The target is YtxJ, a redox-active protein of the bacillithiol system from Flavobacteriales. Its binding site is made mostly of loops, with a few helix residues and one strand residue.

Target sequence: MIWNDFKEEAQLNELIDRSSDEFICIFKHSARCNISTMVKSRLESSSDEKIQSQPIFLINVLKNRAISDQVASTFNLVHESPQLLVVKNRELIHHSAHTGITVEGLKQALTNNS

Starting design, a 65-residue helical minibinder: QFYYVMKLFYEYYRRNVKDGPRAFARLLRSMPPRELYRFYRQFRRDNPGLSPEEAANGLAEEIQA

This is the structural model for those sequences.
């Protein structure tokens, strides 16, 4: 699993620009919340090569709530934790939250919903 | 007790979360009530001595973080 820190506001515009060339995955995580930890572990345990090789940009919502709120505002979403977003061609093509975040849902977003 | 606990979560959202009833409805669309109850029970086990209301409020605060 390739986790990248998303901890600076400037990163959002950079990631959106990059979404023209690749899928951009954003994951909101709270280490205080067992739901968030279980969901993160669910993704990490996947044997799917596409998921395991996909960089995912992790927002620590306990430290960087302002970045999470910026993401929510940009894509016209409500902040949730955990929350998964997939962006392609500057558009939000998938979002899910809480236990609705699944390996299959991410896999479909990366293969079948584009 | 299941329905009583769901009522405690609803009251937390109504009182403490912006657009609380709608926010709680969104939560339940992304996490079935039985799964929320399972995490509530785990929270009670991890925090012995809390009342049902205290446990529901505590878990809801973590979800809303």
């Amino acid at each position: 699993m390739i986790w990248n820190d998303f901890k600076e506001e400037a990163q959002l515009n950079e990631l959106i620009d990059r979404s023209s060339d690749e899928f951009i995955c954003i994951f909101k995580h709270s280490a205080r919340c067992n739901i968030s930890t279980m969901v993160k572990s669910r993704l990490e345990s996947s044997s799917d090569e596409k998921i395991q090789s996909q960089p995912i940009f992790l927002i620590n919502v306990l430290k960087n709530r302002a970045i999470s709120d910026q993401v929510a505002s940009t894509f016209n979403l409500v902040h949730e934790s955990p929350q998964l977003l997939v962006v392609k061609n500057r558009e939000l093509i998938h979002h899910s939250a809480h236990t609705g975040i699944t390996v299959e849902g991410l896999k479909q977003a990366l293969t079948n919903n584009s | 007790q299941f329905y009583y606990v769901m009522k405690l979560f609803y009251e937390y959202y109504r009182r403490n979360v912006k657009d609380g009833p709608r926010a709680f409805a969104r939560l339940l669309r992304s996490m079935p009530p039985r799964e929320l109850y399972r995490f509530y029970r785990q929270f009670r086990r991890d925090n012995p001595g809390l009342s049902p209301e205290e446990a529901a409020n505590g878990l809801a605060e973590e979800i809303q973080a």

All structures and binding outcomes here are computational predictions, and none has been measured. Each mutant is made from the baseline, the best design so far, and compared with it. Changes always refer to the binder.

## Mutant 1

Q: What does p.Met31Trp + p.Ile63Gln, in a loop and helix 4, do?

A: Predicted affinity decreases sharply, and no reliable complex emerges. Binder Met31 lay against target Ile35, His98 and Thr99, and binder Ile63 against the same Ile35. Bulky tryptophan may crowd this patch, or polar glutamine may suit it poorly. The starting design remains the baseline.

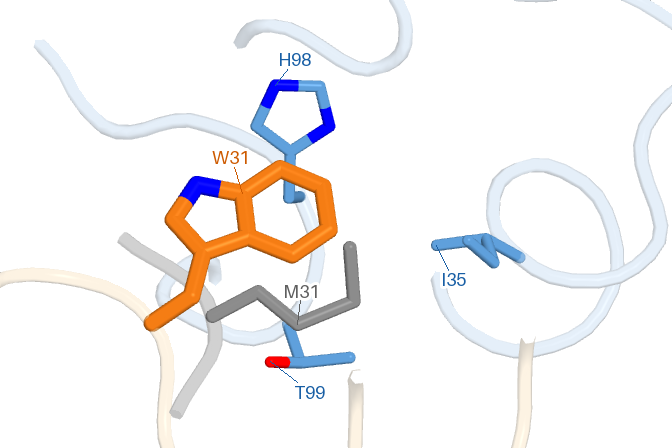
p.Met31Trp is overlaid on the earlier pose near target Ile35, His98 and Thr99, with the old side chain gray, the new one orange and target residues blue. Throughout, dashed lines are the polar contacts of just the one model drawn; only those that persist from model to model count as bonds in the text.

## Mutant 2

Q: How does p.Leu59Tyr + p.Gln64Leu + p.Ala65Asp, near the C-terminus, fare?

A: Predicted affinity increases. On helix 4, Leu59 only grazed target Ile35, whereas Tyr59 rests against Ile35 and Asn34 and hydrogen-bonds to the latter. At the binder's tip, Ala65 made only faint contacts. Asp65 forms a salt bridge with target Arg32, a hydrogen bond to target Ser30 and a backbone hydrogen bond to target His79, and it lies against target Leu62. Position 64 still just brushes target Arg65.

Elsewhere, binder Ser30 gains a hydrogen bond to target His98 and binder Phe39 a backbone one to target Asn34, while binder Glu62 leaves target Cys33. The added polar bonds plausibly explain the gain, though no single change can be credited. All three enter the baseline.

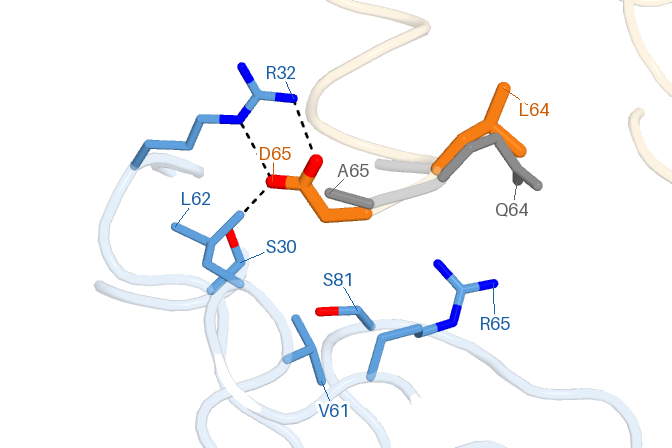
p.Ala65Asp + p.Gln64Leu is shown with target Ser30, Arg32, Leu62 and Arg65.

## Mutant 3

Q: What follows from p.Arg38Phe + p.Phe43Tyr in helix 3?

A: The pair increases predicted affinity and is carried forward. Position 38 has no lasting contact with the target before or after, and position 43 only skims target Asn34, so the contacts do not explain the gain.

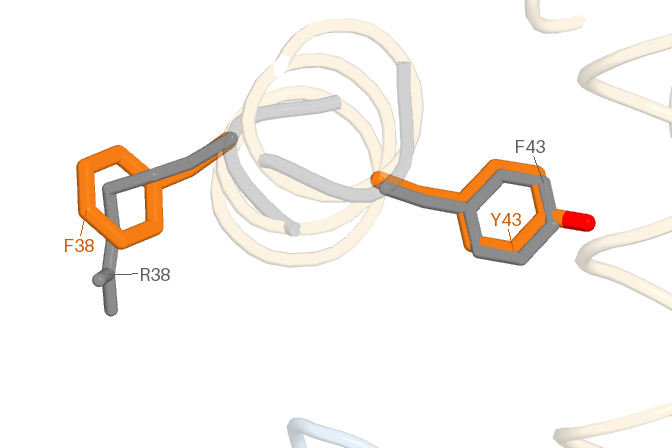
p.Arg38Phe + p.Phe43Tyr is shown, with no target residue near enough to draw.

## Mutant 4

Q: What about p.Ser30Asn + p.Glu62Gln + p.Ile63Leu, in helices 2 and 4?

A: Predicted affinity is essentially unchanged, and the baseline stays. Binder Asn30 loses serine's hydrogen bond to target His98, but still sits against target Ala97 and His98 and keeps the backbone-to-backbone bond with target Gly100. Binder Gln62 meets target Arg32 as glutamate did, suggesting that this charge is dispensable. Binder Leu63 touches target Ile35 more lightly than isoleucine did.

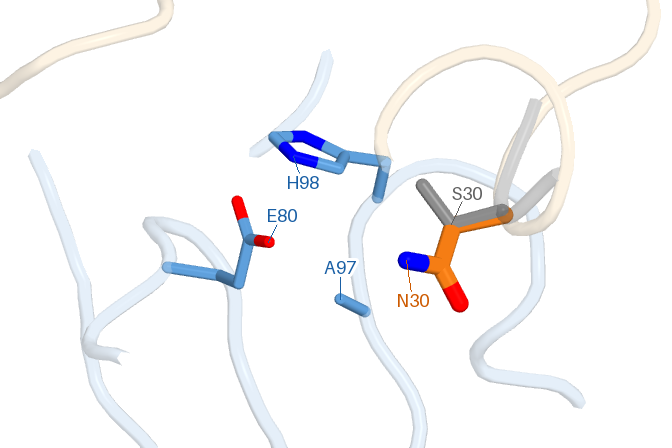
p.Ser30Asn appears beside target Glu80, Ala97 and His98.

## Mutant 5

Q: Where does p.Leu27Gly + p.Tyr59Arg + p.Asp65Arg lead?

A: To a large decrease in predicted affinity, with no dependable pose. Glycine removes the helix 2 side chain that lay against target His98 and may loosen the helix. The arginines replace binder residues that bonded to target Asn34 and Arg32, and a positive charge at the binder's tip could repel the latter.

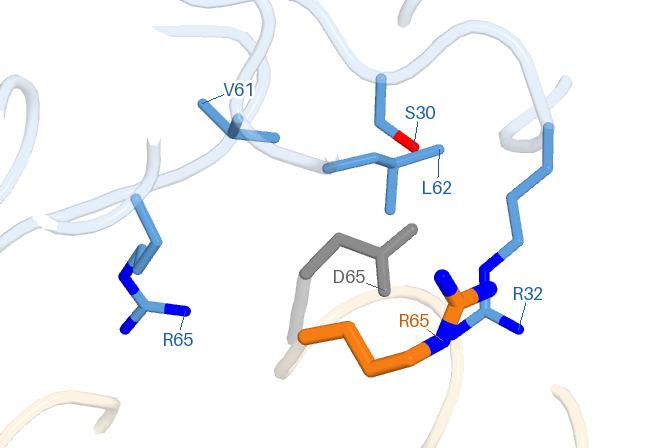
p.Asp65Arg is laid onto the earlier pose near target Ser30, Arg32 and Arg65.

## Mutant 6

Q: How does the design respond to p.Phe39Met + p.Leu64Met + p.Asp65Glu?

A: Its predicted affinity decreases greatly, and its placement becomes uncertain. Binder Phe39, on helix 3, nestled against target Asn34, Ile35, Met38 and Thr99, and flexible methionine may not replace that flat ring. Glutamate keeps the charge of Asp65, but its extra carbon could misalign the bonds. These effects cannot be separated here.

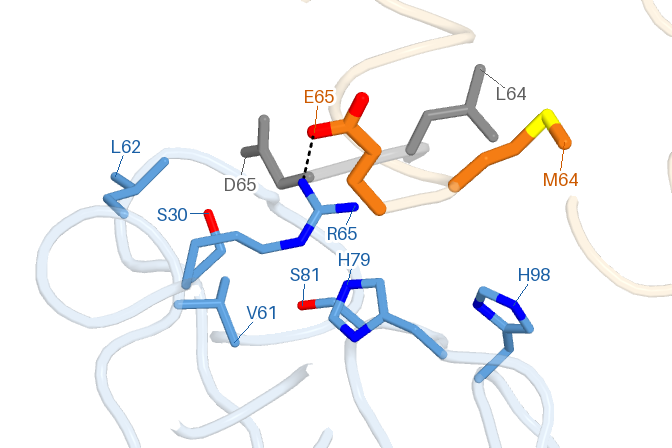
p.Asp65Glu + p.Leu64Met is drawn with target Ser30, Leu62, Arg65 and His79.

## Mutant 7

Q: What is the effect of p.Ile63Met + p.Asp65Ala?

A: Predicted affinity decreases steeply, leaving no trustworthy pose. Alanine cannot form the salt bridge to target Arg32, and methionine may fit target Ile35 less well than branched isoleucine. The starting design docked with Ala65, so losing aspartate may not be the whole explanation.

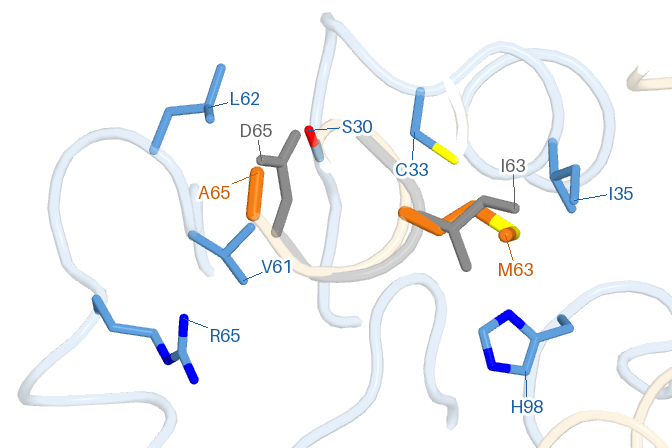
p.Ile63Met + p.Asp65Ala is shown among target Ser30, Cys33, Ile35 and Leu62.

## Mutant 8

Q: How does p.Arg26Thr + p.Ser30Asn + p.Tyr59Val compare with the baseline?

A: There is a large decrease in predicted affinity. On helix 2, Arg26 lay along target Val78, whereas Thr26 merely brushes target Glu80. Binder Val59 makes no lasting contact, and target Asn34 loses its bonds to both binder positions 59 and 39. Binder Asn30 trades the bond to target His98 for a backbone bond to target Thr99. Since mutant 4 tolerates Asn30, the two shortened side chains are the likelier cause.

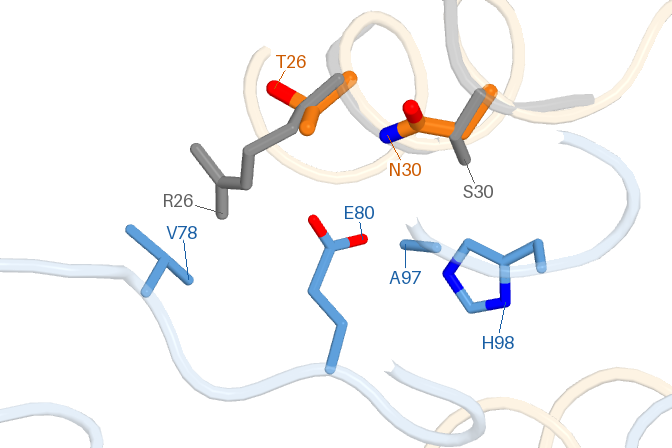
p.Arg26Thr + p.Ser30Asn appears with target Val78, Glu80, Ala97 and His98.

## Mutant 9

Q: What comes of p.Glu62Tyr + p.Leu64Thr in helix 4?

A: Predicted affinity decreases strongly, despite some added contact. Binder Tyr62 reaches target Cys33 as well as Arg32, binder Asp65 settles against that arginine, and binder Thr64 still grazes target Arg65. However, binder Ser30 loses its bond to target His98, and binder Phe39 loses its bond to target Asn34 and its contact with target Met38. A local gain seems to come at the cost of fit elsewhere.

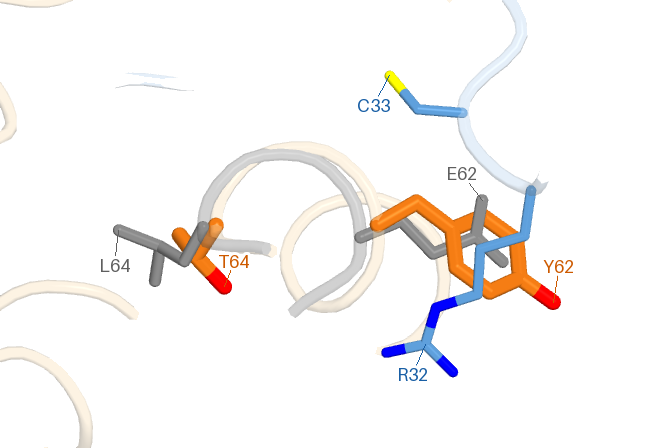
p.Glu62Tyr + p.Leu64Thr is shown with target Arg32 and Cys33.

## Mutant 10

Q: And p.Ser30Asn + p.Glu61Asp + p.Glu62Tyr?

A: This set greatly decreases predicted affinity, and no convincing complex is found. On helix 4, Glu61 only skimmed target Arg32, while Glu62 rested on it. Tyr62 is shared with mutant 9, so a ring here is suspect, although the other changes may contribute.

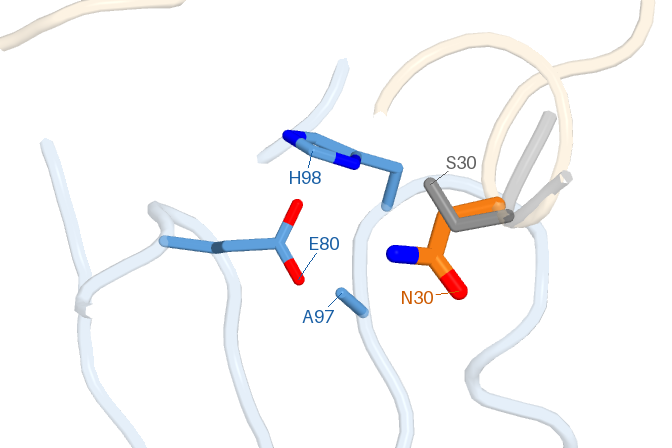
p.Ser30Asn is overlaid on the earlier pose beside target Glu80, Ala97 and His98.

## Mutant 11

Q: What happens with p.Tyr59Asn + p.Ile63Trp + p.Asp65Glu?

A: Predicted affinity decreases sharply, and the binder cannot be placed reliably. Asparagine may be too short to reach target Asn34, and tryptophan too large beside target Ile35. Glutamate again lengthens the binder's terminal side chain, but as in mutant 6 its own effect is not isolated.

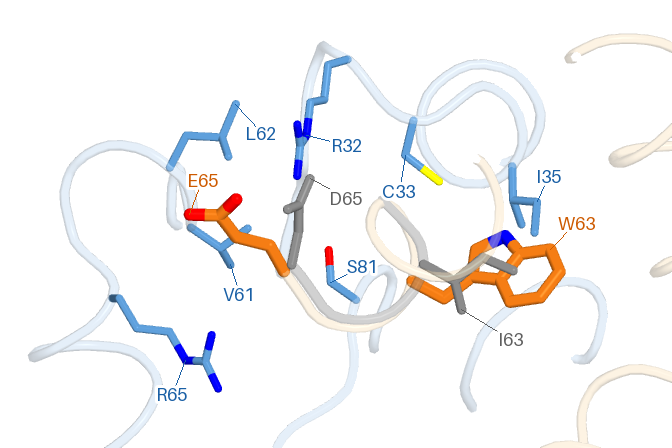
p.Ile63Trp + p.Asp65Glu is laid onto the earlier pose near target Arg32, Cys33, Ile35 and Leu62.

## Mutant 12

Q: How does p.Ser30His + p.Glu61Tyr + p.Asp65Tyr turn out?

A: A large decrease in predicted affinity follows, with no settled pose. Histidine may crowd the spot where binder Ser30 meets the backbone of target Gly100. The tyrosines also remove two negative charges near target Arg32, including its salt-bridge partner.

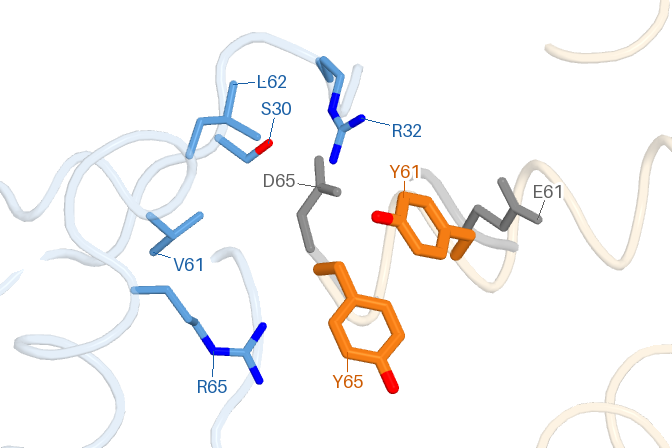
p.Glu61Tyr + p.Asp65Tyr is drawn with target Ser30, Arg32, Leu62 and Arg65.

## Mutant 13

Q: What does p.Phe39Thr + p.Tyr59Phe + p.Glu62Phe do?

A: It decreases predicted affinity steeply and leaves the docking uncertain. Small threonine probably cannot cover target Ile35 and Met38 as the ring did. Binder Phe59 lacks a hydroxyl to offer target Asn34, and binder Phe62 again puts a ring at the position facing target Arg32. Any of these could matter.

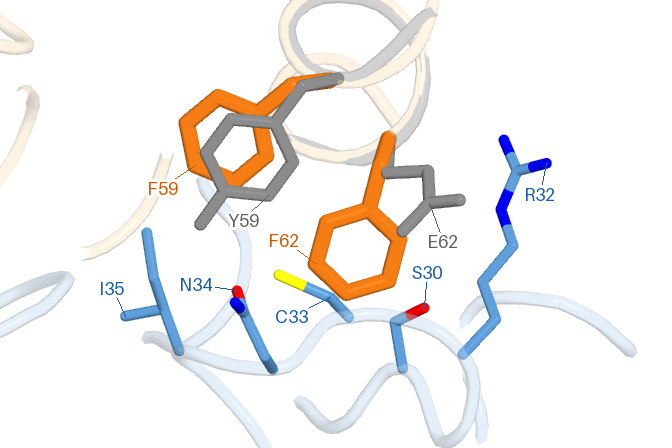
p.Tyr59Phe + p.Glu62Phe is overlaid on the earlier pose near target Arg32, Cys33, Asn34 and Ile35.

## Mutant 14

Q: How does p.Arg26Lys + p.Phe39Tyr + p.Tyr59Phe fare?

A: Predicted affinity decreases greatly, and the binder shifts on the target. Binder Lys26 loses target Val78, and binder Tyr39 only brushes target Ile35 and Thr99. Binder Phe59 stays against target Ile35, but neither ring position now bonds to target Asn34. Even conservative changes, taken together, can evidently upset this fit.

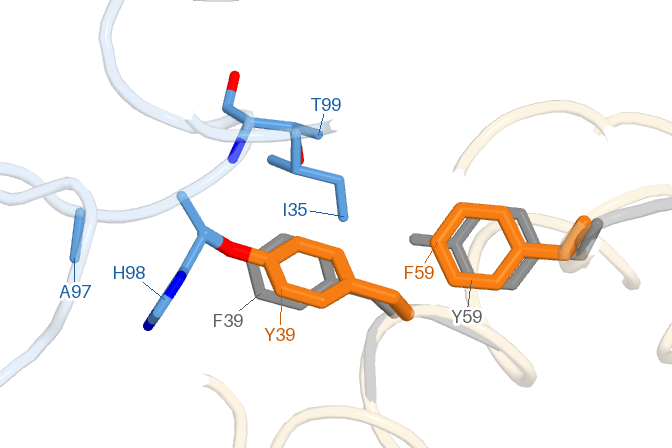
p.Phe39Tyr + p.Tyr59Phe is shown with the old binder laid onto the new pose, near target Ile35, Ala97, His98 and Thr99.

## Mutant 15

Q: What results from p.Phe39His + p.Asp65Gln?

A: The decrease in predicted affinity is large, and no credible pose remains. Histidine is smaller and more polar than phenylalanine, probably a poorer match for target Ile35 and Met38. Glutamine can hydrogen-bond but has no charge to pair with target Arg32. The baseline is still mutant 3.

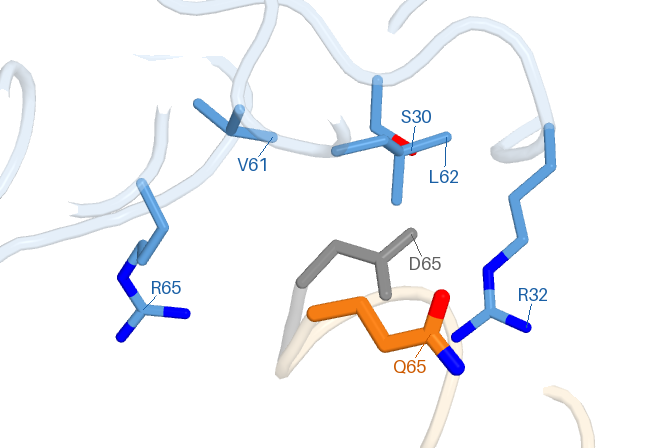
p.Asp65Gln is laid onto the earlier pose beside target Ser30, Arg32 and Leu62.

## Mutant 16

Q: What about p.Phe2Met + p.Pro33Ala + p.Tyr40Phe, in helices 1 and 3?

A: Predicted affinity increases, and the changes are kept. None of these positions steadily touches the target before or after, so contacts offer no explanation. An effect on the binder's own fold is possible.

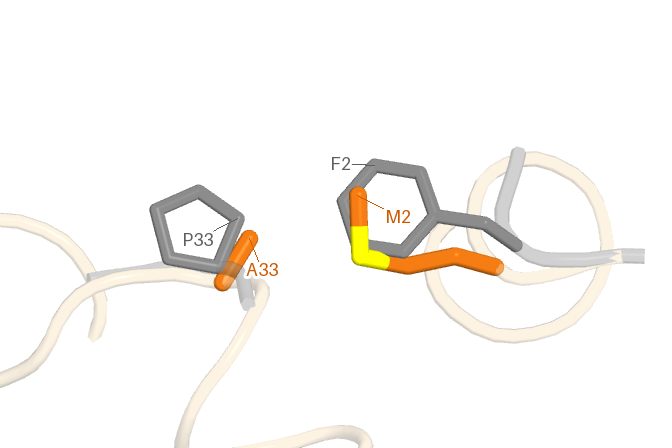
p.Phe2Met + p.Pro33Ala is shown, with no target residue close enough to include.

## What the target wants

The best design is mutant 16, which also carries the changes of mutants 2 and 3. Its predicted affinity is far above that of the start, and its interface is modelled with confidence.

Final sequence: QMYYVMKLFYEYYRRNVKDGPRAFARLLRSMPARELYFFFRQYRRDNPGLSPEEAANGYAEEILD

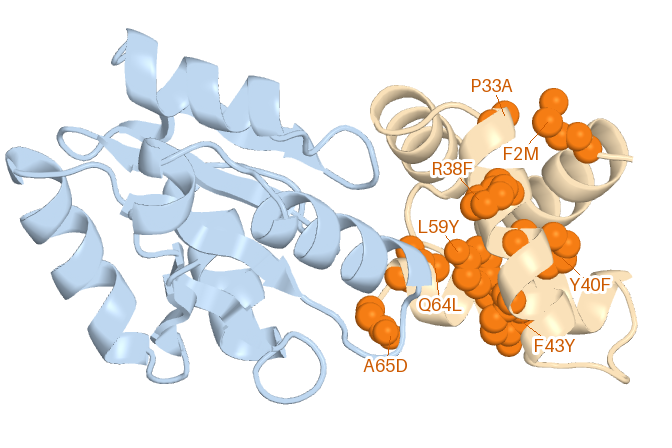
The whole final complex is shown with the target pale blue, the binder pale orange and side chains that differ from the start as orange spheres.

The predictions favor a nonpolar patch with precisely placed polar bonds around it. Binder Met31, Phe39 and Ile63 gather around target Ile35, with Phe39 also covering target Met38. Binder position 59 favors tyrosine, which has the reach and the hydroxyl to bond with target Asn34. Binder position 65 favors short, acidic aspartate, facing target Arg32 and Ser30.

Along the rest of the site, small binder Ser30 bonds to target His98 and Gly100, with asparagine tolerated in one combination. Binder Glu35 bonds to target Thr99, while binder Leu27 and the long Arg26 rest on target His98 and Val78, respectively. Binder position 62 accepts glutamate or glutamine against target Arg32.

The predictions disfavor combinations that replace binder Phe39, Tyr59 or Asp65, shorten Arg26, put a ring at position 62, or put tryptophan at 31 or 63. Because every mutant combines changes, these preferences are inferences. Positions away from the interface also deserve attention, since two sets of changes increase predicted affinity with almost no target contact of their own.